Substitutions in a nanobody designed against a pyridoxamine 5'-phosphate oxidase domain protein

The target was a pyridoxamine 5'-phosphate oxidase N-terminal domain-containing protein from Actinomycetota.

Target sequence: MVAVRMDLDQALEFARGTQRSVLTAIRRDGRPQLSNVLHTVAPDGAVLISITADRAKYHNLRRDPWAALHVTSEDFRSYVVLEADVTLTPVATTPDDPAIDALVDYYRLAAGEHPDWTDYRRAMVADRRVLARLTPHRAYGLLERVSG

Starting nanobody (numbered sequentially, not by an antibody scheme): QVQLVESGGGLVQAGGSLRLSCAASGRTVSYINVGWYRQAPGKQRELVAAINAKGKTLYGDFVKGRFTISRGNAKNTVYLQMNSLSVEDTAVYYCAATFQVLDVDFLSGDWEYDYWGQGTQVTVSS

All structures and outcomes described here were computed, and none was measured in an experiment.

Trial 1. T28K replaced a CDR1 threonine that only grazed target D119. Predicted binding was essentially unchanged, and the starting design remained the reference. The lysine made equally marginal contact and formed no salt bridge, which probably explains why the opposite charge brought no benefit.

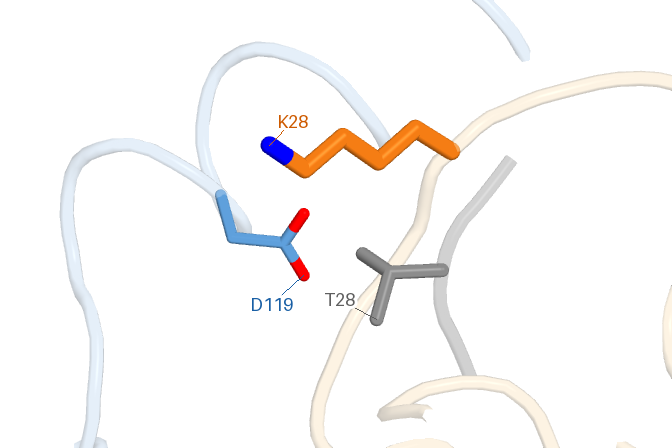
T28K beside target D119, with the old side chain in gray, the new one in orange and the target in blue. The close-ups each come from a single predicted structure, whose polar contacts are dashed; the text follows the consensus of the predictions, so the two can differ.

Trial 2. V101P changed a CDR3 valine in faint contact with target L38 and Y107. Predicted affinity was higher, and the variant became the reference. Proline settled against the target's helical residues Y106, Y107 and A110, while binder W111 gained contact with target L38. The compact ring probably suited this largely nonpolar patch and may also have stiffened the loop.

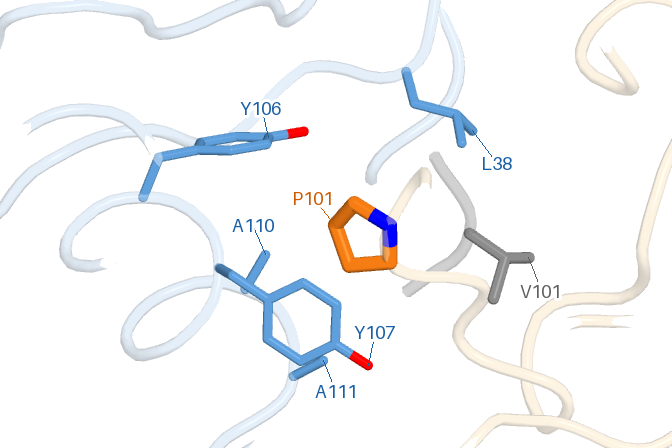
V101P with target L38, Y106, Y107, A110 and A111.

Trial 3. A53H+E112W altered a CDR2 alanine at the edge of target Y107, H114 and P115, and a CDR3 glutamate resting on target L38. The pair was predicted to weaken binding and was dropped. H53 met target Y107 and W112 lay against target V37 and L38, but binder W111 lost its contacts with those strand residues. The adjacent tryptophans may have competed for one surface, although neither substitution was tested alone.

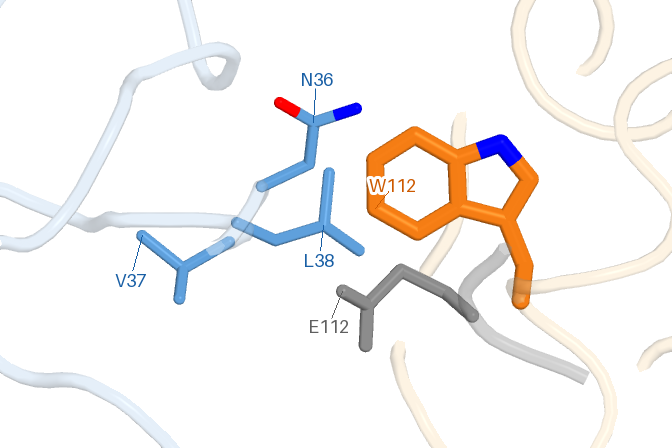
E112W with target N36, V37 and L38.

Trial 4. S30N+L102V replaced a CDR1 serine, which lay against target D119 and made a backbone hydrogen bond to it, and a CDR3 leucine contacting target L38. The pair was predicted to be tolerated without clear gain, so the reference stood. Both new residues kept these interactions, and binder Q100 also reached target L38. A backbone bond need not depend on the side chain, and valine is nonpolar like leucine, which may explain the neutral result.

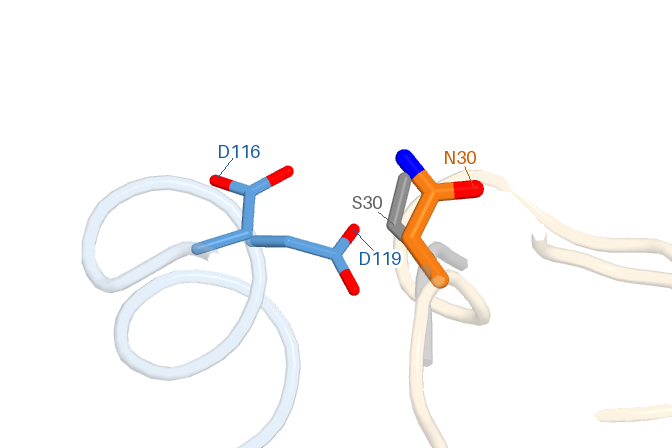
S30N with target D116 and D119.

Trial 5. L102G+G109L removed the leucine side chain on target L38 and added one at a CDR3 glycine that skimmed target R20. Predicted binding was improved, and both substitutions entered the reference. G102 only brushed target Q19 and A111, whereas L109 rested on target R20. Binder Q100 gained contact with target L38, and binder D114 was no longer near the like-charged target D127. Leucine may have suited the arginine's aliphatic stem, but its contribution was not isolated.

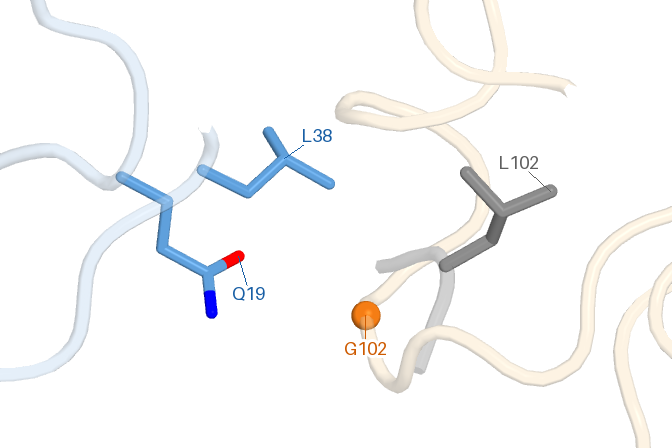
L102G with target Q19 and L38.

Trial 6. D114S replaced a CDR3 aspartate that formed a salt bridge with target R129. Predicted affinity was lower, and the aspartate was retained. Serine still hydrogen-bonded to that arginine, but binder S108, W111 and E112 lost interactions with target R20, while binder F106 gained contact with target L38. A neutral hydrogen bond was probably a poor replacement for the charge pair.

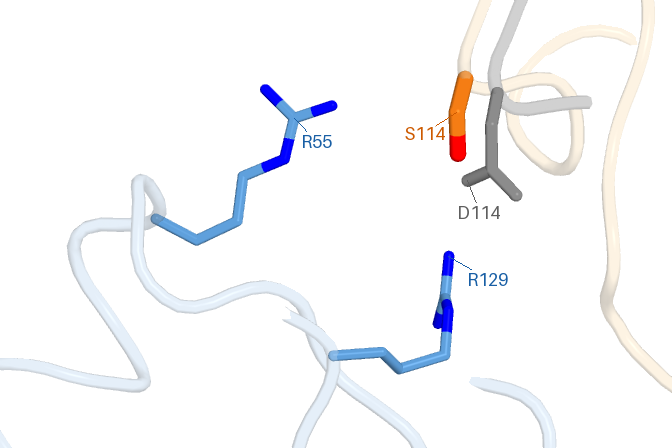
D114S with target R55 and R129.

Trial 7. G102E+S108N changed the glycine near target Q19 and A111, together with a CDR3 serine hydrogen-bonded to target R20. The combination was predicted to be damaging and was not kept. E102 made only glancing contact with target L38 and A111, and N108 did not preserve the hydrogen bond. Target R20 also lost its contact with binder W111 and its salt bridge with binder E112. Loosening around this arginine was a plausible cause, and either substitution could have produced it.

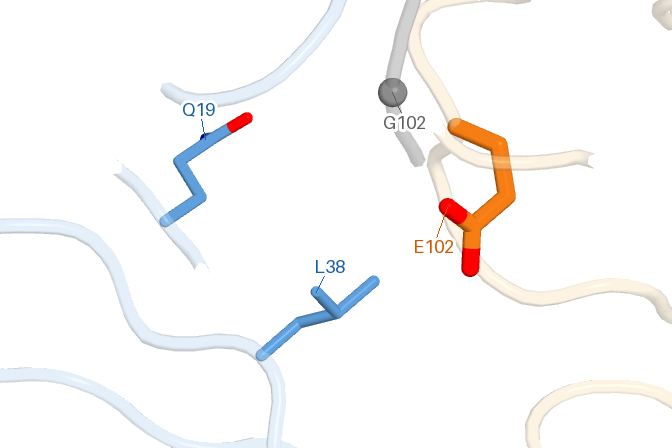
G102E with target Q19 and L38.

Trial 8. A53V enlarged the CDR2 alanine, which by now sat against P115 in a target loop. The substitution was predicted to strengthen binding and was carried forward. Valine kept the same partner, perhaps fitting the proline ring more closely. The contacts did not otherwise explain the gain, since binder Q100 lost contact with target L38, and binder S108 and W111 with target R20.

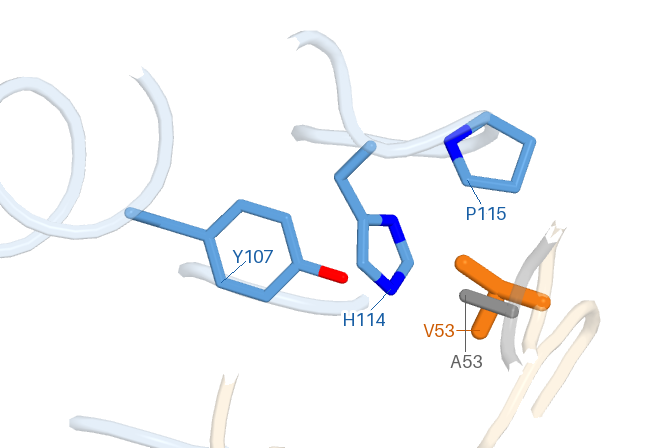
A53V with target Y107, H114 and P115.

Trial 9. Y115N replaced a CDR3 tyrosine that lay against the target's helical D127 and hydrogen-bonded to it. Predicted binding was reduced, leaving the reference as it was. Asparagine scarcely reached the aspartate and was probably too short to reproduce either interaction. A new salt bridge between binder D114 and target R55 did not make up the difference.

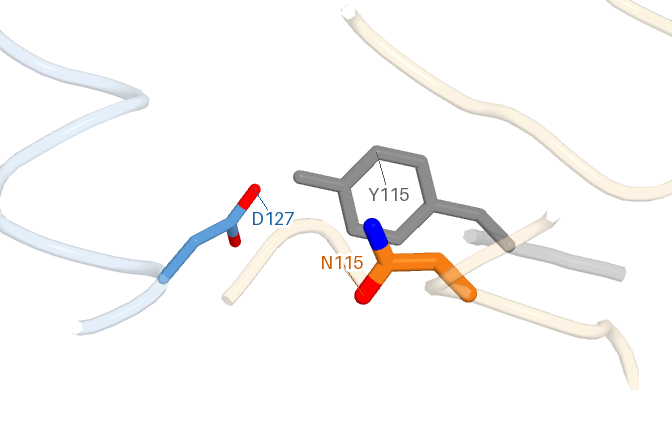
Y115N with target D127.

Trial 10. V53F put an aromatic ring in place of the valine on target P115. Predicted affinity was much lower, and valine stayed. Phenylalanine contacted target Y107 and A111 as well as P115, so lost contacts did not explain the result. The ring may have fitted only with strain in this version of the binder.

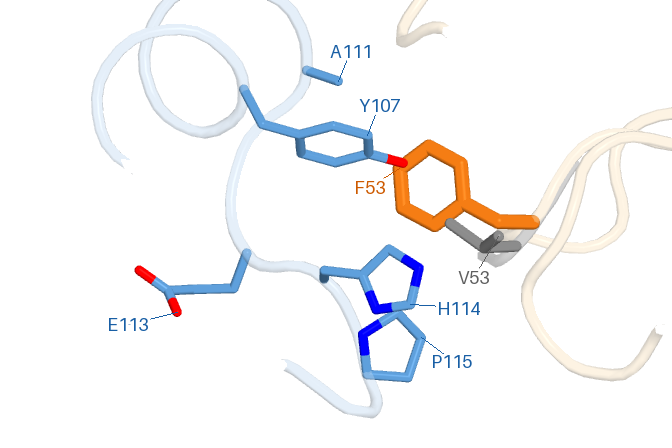
V53F with target Y107, A111, E113, H114 and P115.

Trial 11. F106V+S108Y+E112A changed CDR3 where phenylalanine covered target Q19, R20 and L38, serine grazed R20, and glutamate leaned on L38. The set was predicted to be advantageous and became the reference. V106 kept contact with target L38, A112 only brushed it, and Y108 had no consistent partner. Binder Y31 gained a backbone hydrogen bond to target H114 and binder Q100 regained target L38, while binder S30 lost its bond to target D119. Reduced crowding around target L38 was a possible reason, but no single substitution could be credited.

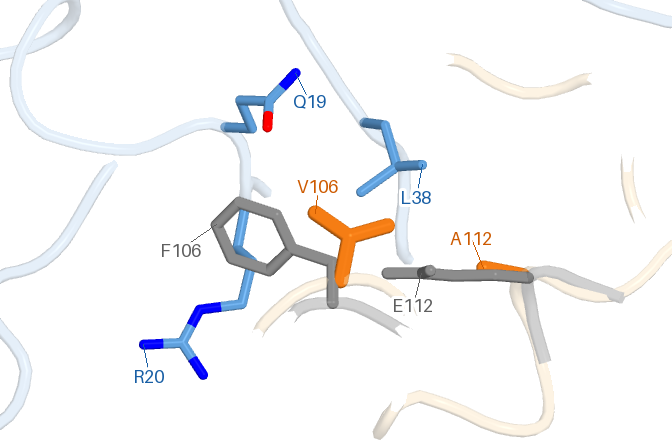
F106V+E112A with target Q19, R20 and L38.

Trial 12. A112I enlarged the alanine at the fringe of target L38. With predicted affinity about the same, the reference was retained. Isoleucine made fuller contact with that leucine, and binder D103 and Y108 gained hydrogen bonds to target Q19 and R20, respectively. The contacts did not reveal why these additions brought no benefit.

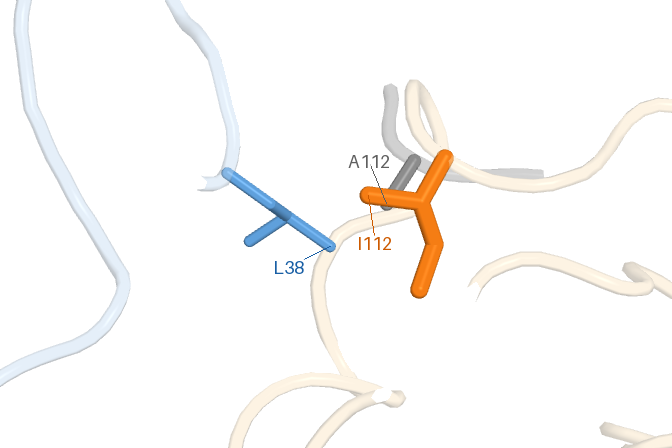
A112I with target L38.

Trial 13. V53Y+F99Y+G102S replaced the valine on target P115, a CDR3 phenylalanine against the target's helical Y120, A123 and M124, and the glycine near target Q19 and A111. Predicted binding was improved, making this variant the reference. Y99 preserved the ring contacts and added a hydrogen bond to target D119. Y53 rested on target A111, and S102 lightly touched target Q19 and L38. Binder T28 and P101 gained hydrogen bonds to target D116 and Q19, respectively, while binder Y31 and K54 lost theirs to target H114 and A111. The hydroxyl of Y99 plausibly helped, although it was not tested alone. Given the result for V53F, the effect of a ring at position 53 may depend on its placement or on accompanying substitutions.

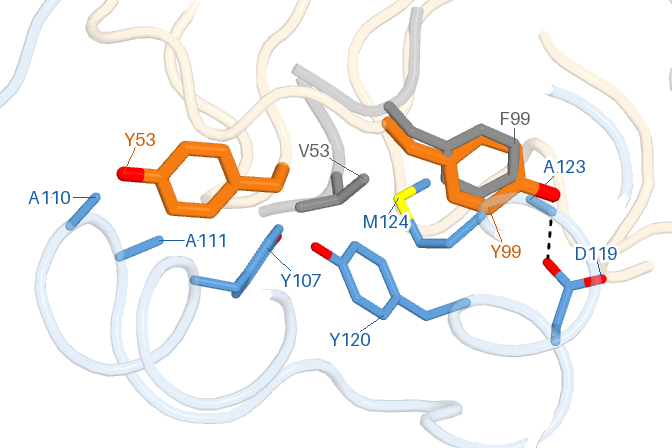
V53Y+F99Y with target Y107, A110, A111, D119, Y120, A123 and M124.

Trial 14. Y99D+Q100H+W111F altered the tyrosine spanning target D119, Y120, A123 and M124, a glutamine against target R129, and the tryptophan along target strand residues N36, V37 and L38. These CDR3 substitutions were predicted to weaken binding greatly and were discarded. D99 lost the tyrosine's contacts and lay near the negatively charged target D127. H100 hardly engaged the target, whereas F111 kept the tryptophan's partners. Lost helix coverage and charge repulsion probably contributed.

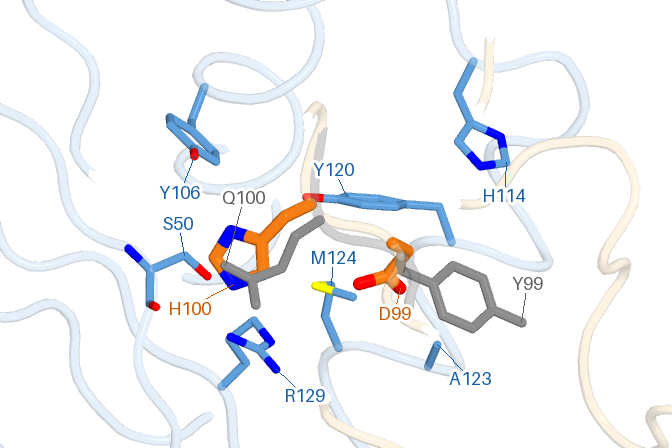
Y99D+Q100H with target S50, Y106, H114, Y120, A123, M124 and R129.

Trial 15. Y99L changed only the tyrosine that bonded to target D119 and covered Y120, A123 and M124. Predicted affinity was lower, so tyrosine was kept. Leucine retained contact with target M124 alone, and binder T28 lost its hydrogen bond to target D116. Nonpolar character was apparently insufficient without the reach of an aromatic ring or its hydroxyl.

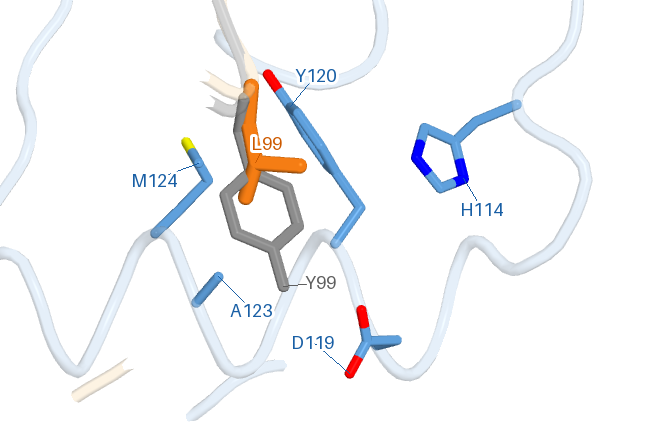
Y99L with target H114, D119, Y120, A123 and M124.

Trial 16. Y99D+Q100H replaced the same tyrosine on the target helix and the glutamine on target R129, leaving binder W111 intact. Predicted binding was reduced, and the reference stood. D99 hydrogen-bonded to target H114 and contacted Y120 and M124, while H100 met target L38 and hydrogen-bonded to Y106. These interactions apparently did not compensate for those given up. The loss was smaller than in trial 14, which differed only by W111F, suggesting that the larger tryptophan ring mattered, at least in this background.

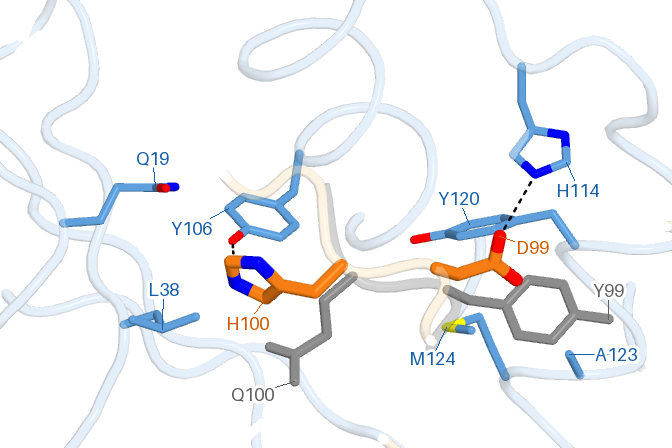
Y99D+Q100H with target Q19, L38, Y106, H114, Y120, A123 and M124.

The highest-ranked design was the variant from trial 13, which differed from the start by A53Y+F99Y+V101P+L102S+F106V+S108Y+G109L+E112A. Its predicted binding was greatly improved over the start, and its interface was modelled with confidence.

Final sequence: QVQLVESGGGLVQAGGSLRLSCAASGRTVSYINVGWYRQAPGKQRELVAAINYKGKTLYGDFVKGRFTISRGNAKNTVYLQMNSLSVEDTAVYYCAATYQPSDVDVLYLDWAYDYWGQGTQVTVSS

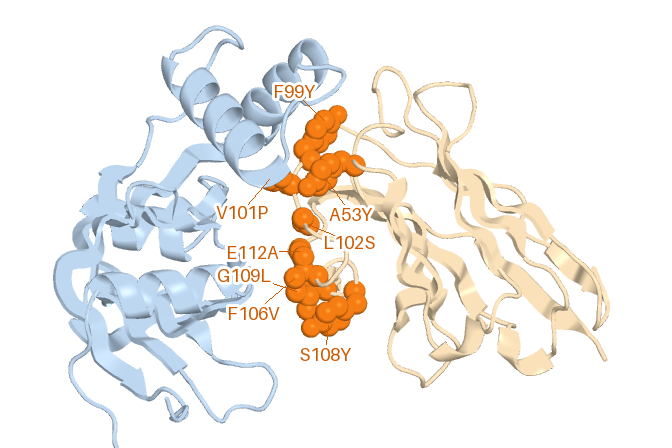
The whole final complex, with the target in pale blue, the binder in pale orange and the side chains that differ from the start as orange spheres.

Overall, the predictions favored an interface carried mainly by CDR3. Against the target helices, they favored proline at binder position 101 on target Y106, Y107 and A110, and an aromatic residue at 99 on target Y120, A123 and M124, where tyrosine could also bond to D119. On the strands, they favored tryptophan at binder position 111 across target N36, V37 and L38. The preferred polar partners were aspartate at binder position 114 for target R129 and tyrosine at 115 for target D127. Binder L109 on target R20, binder V106 on target R20 and L38, and a small residue at 102 were supported only in combinations. In CDR1, R27, T28 and Y31 added contacts around target P115, D116 and D119.

The predictions argued against leucine at binder position 99, serine at 114 and asparagine at 115, and against the combinations that placed an acid at 99 or 102 or tryptophan at 112. At binder position 53, valine was the only substitution favored on its own; phenylalanine was strongly disfavored, and tyrosine was tested only alongside other changes. Added contact did not by itself ensure higher predicted affinity.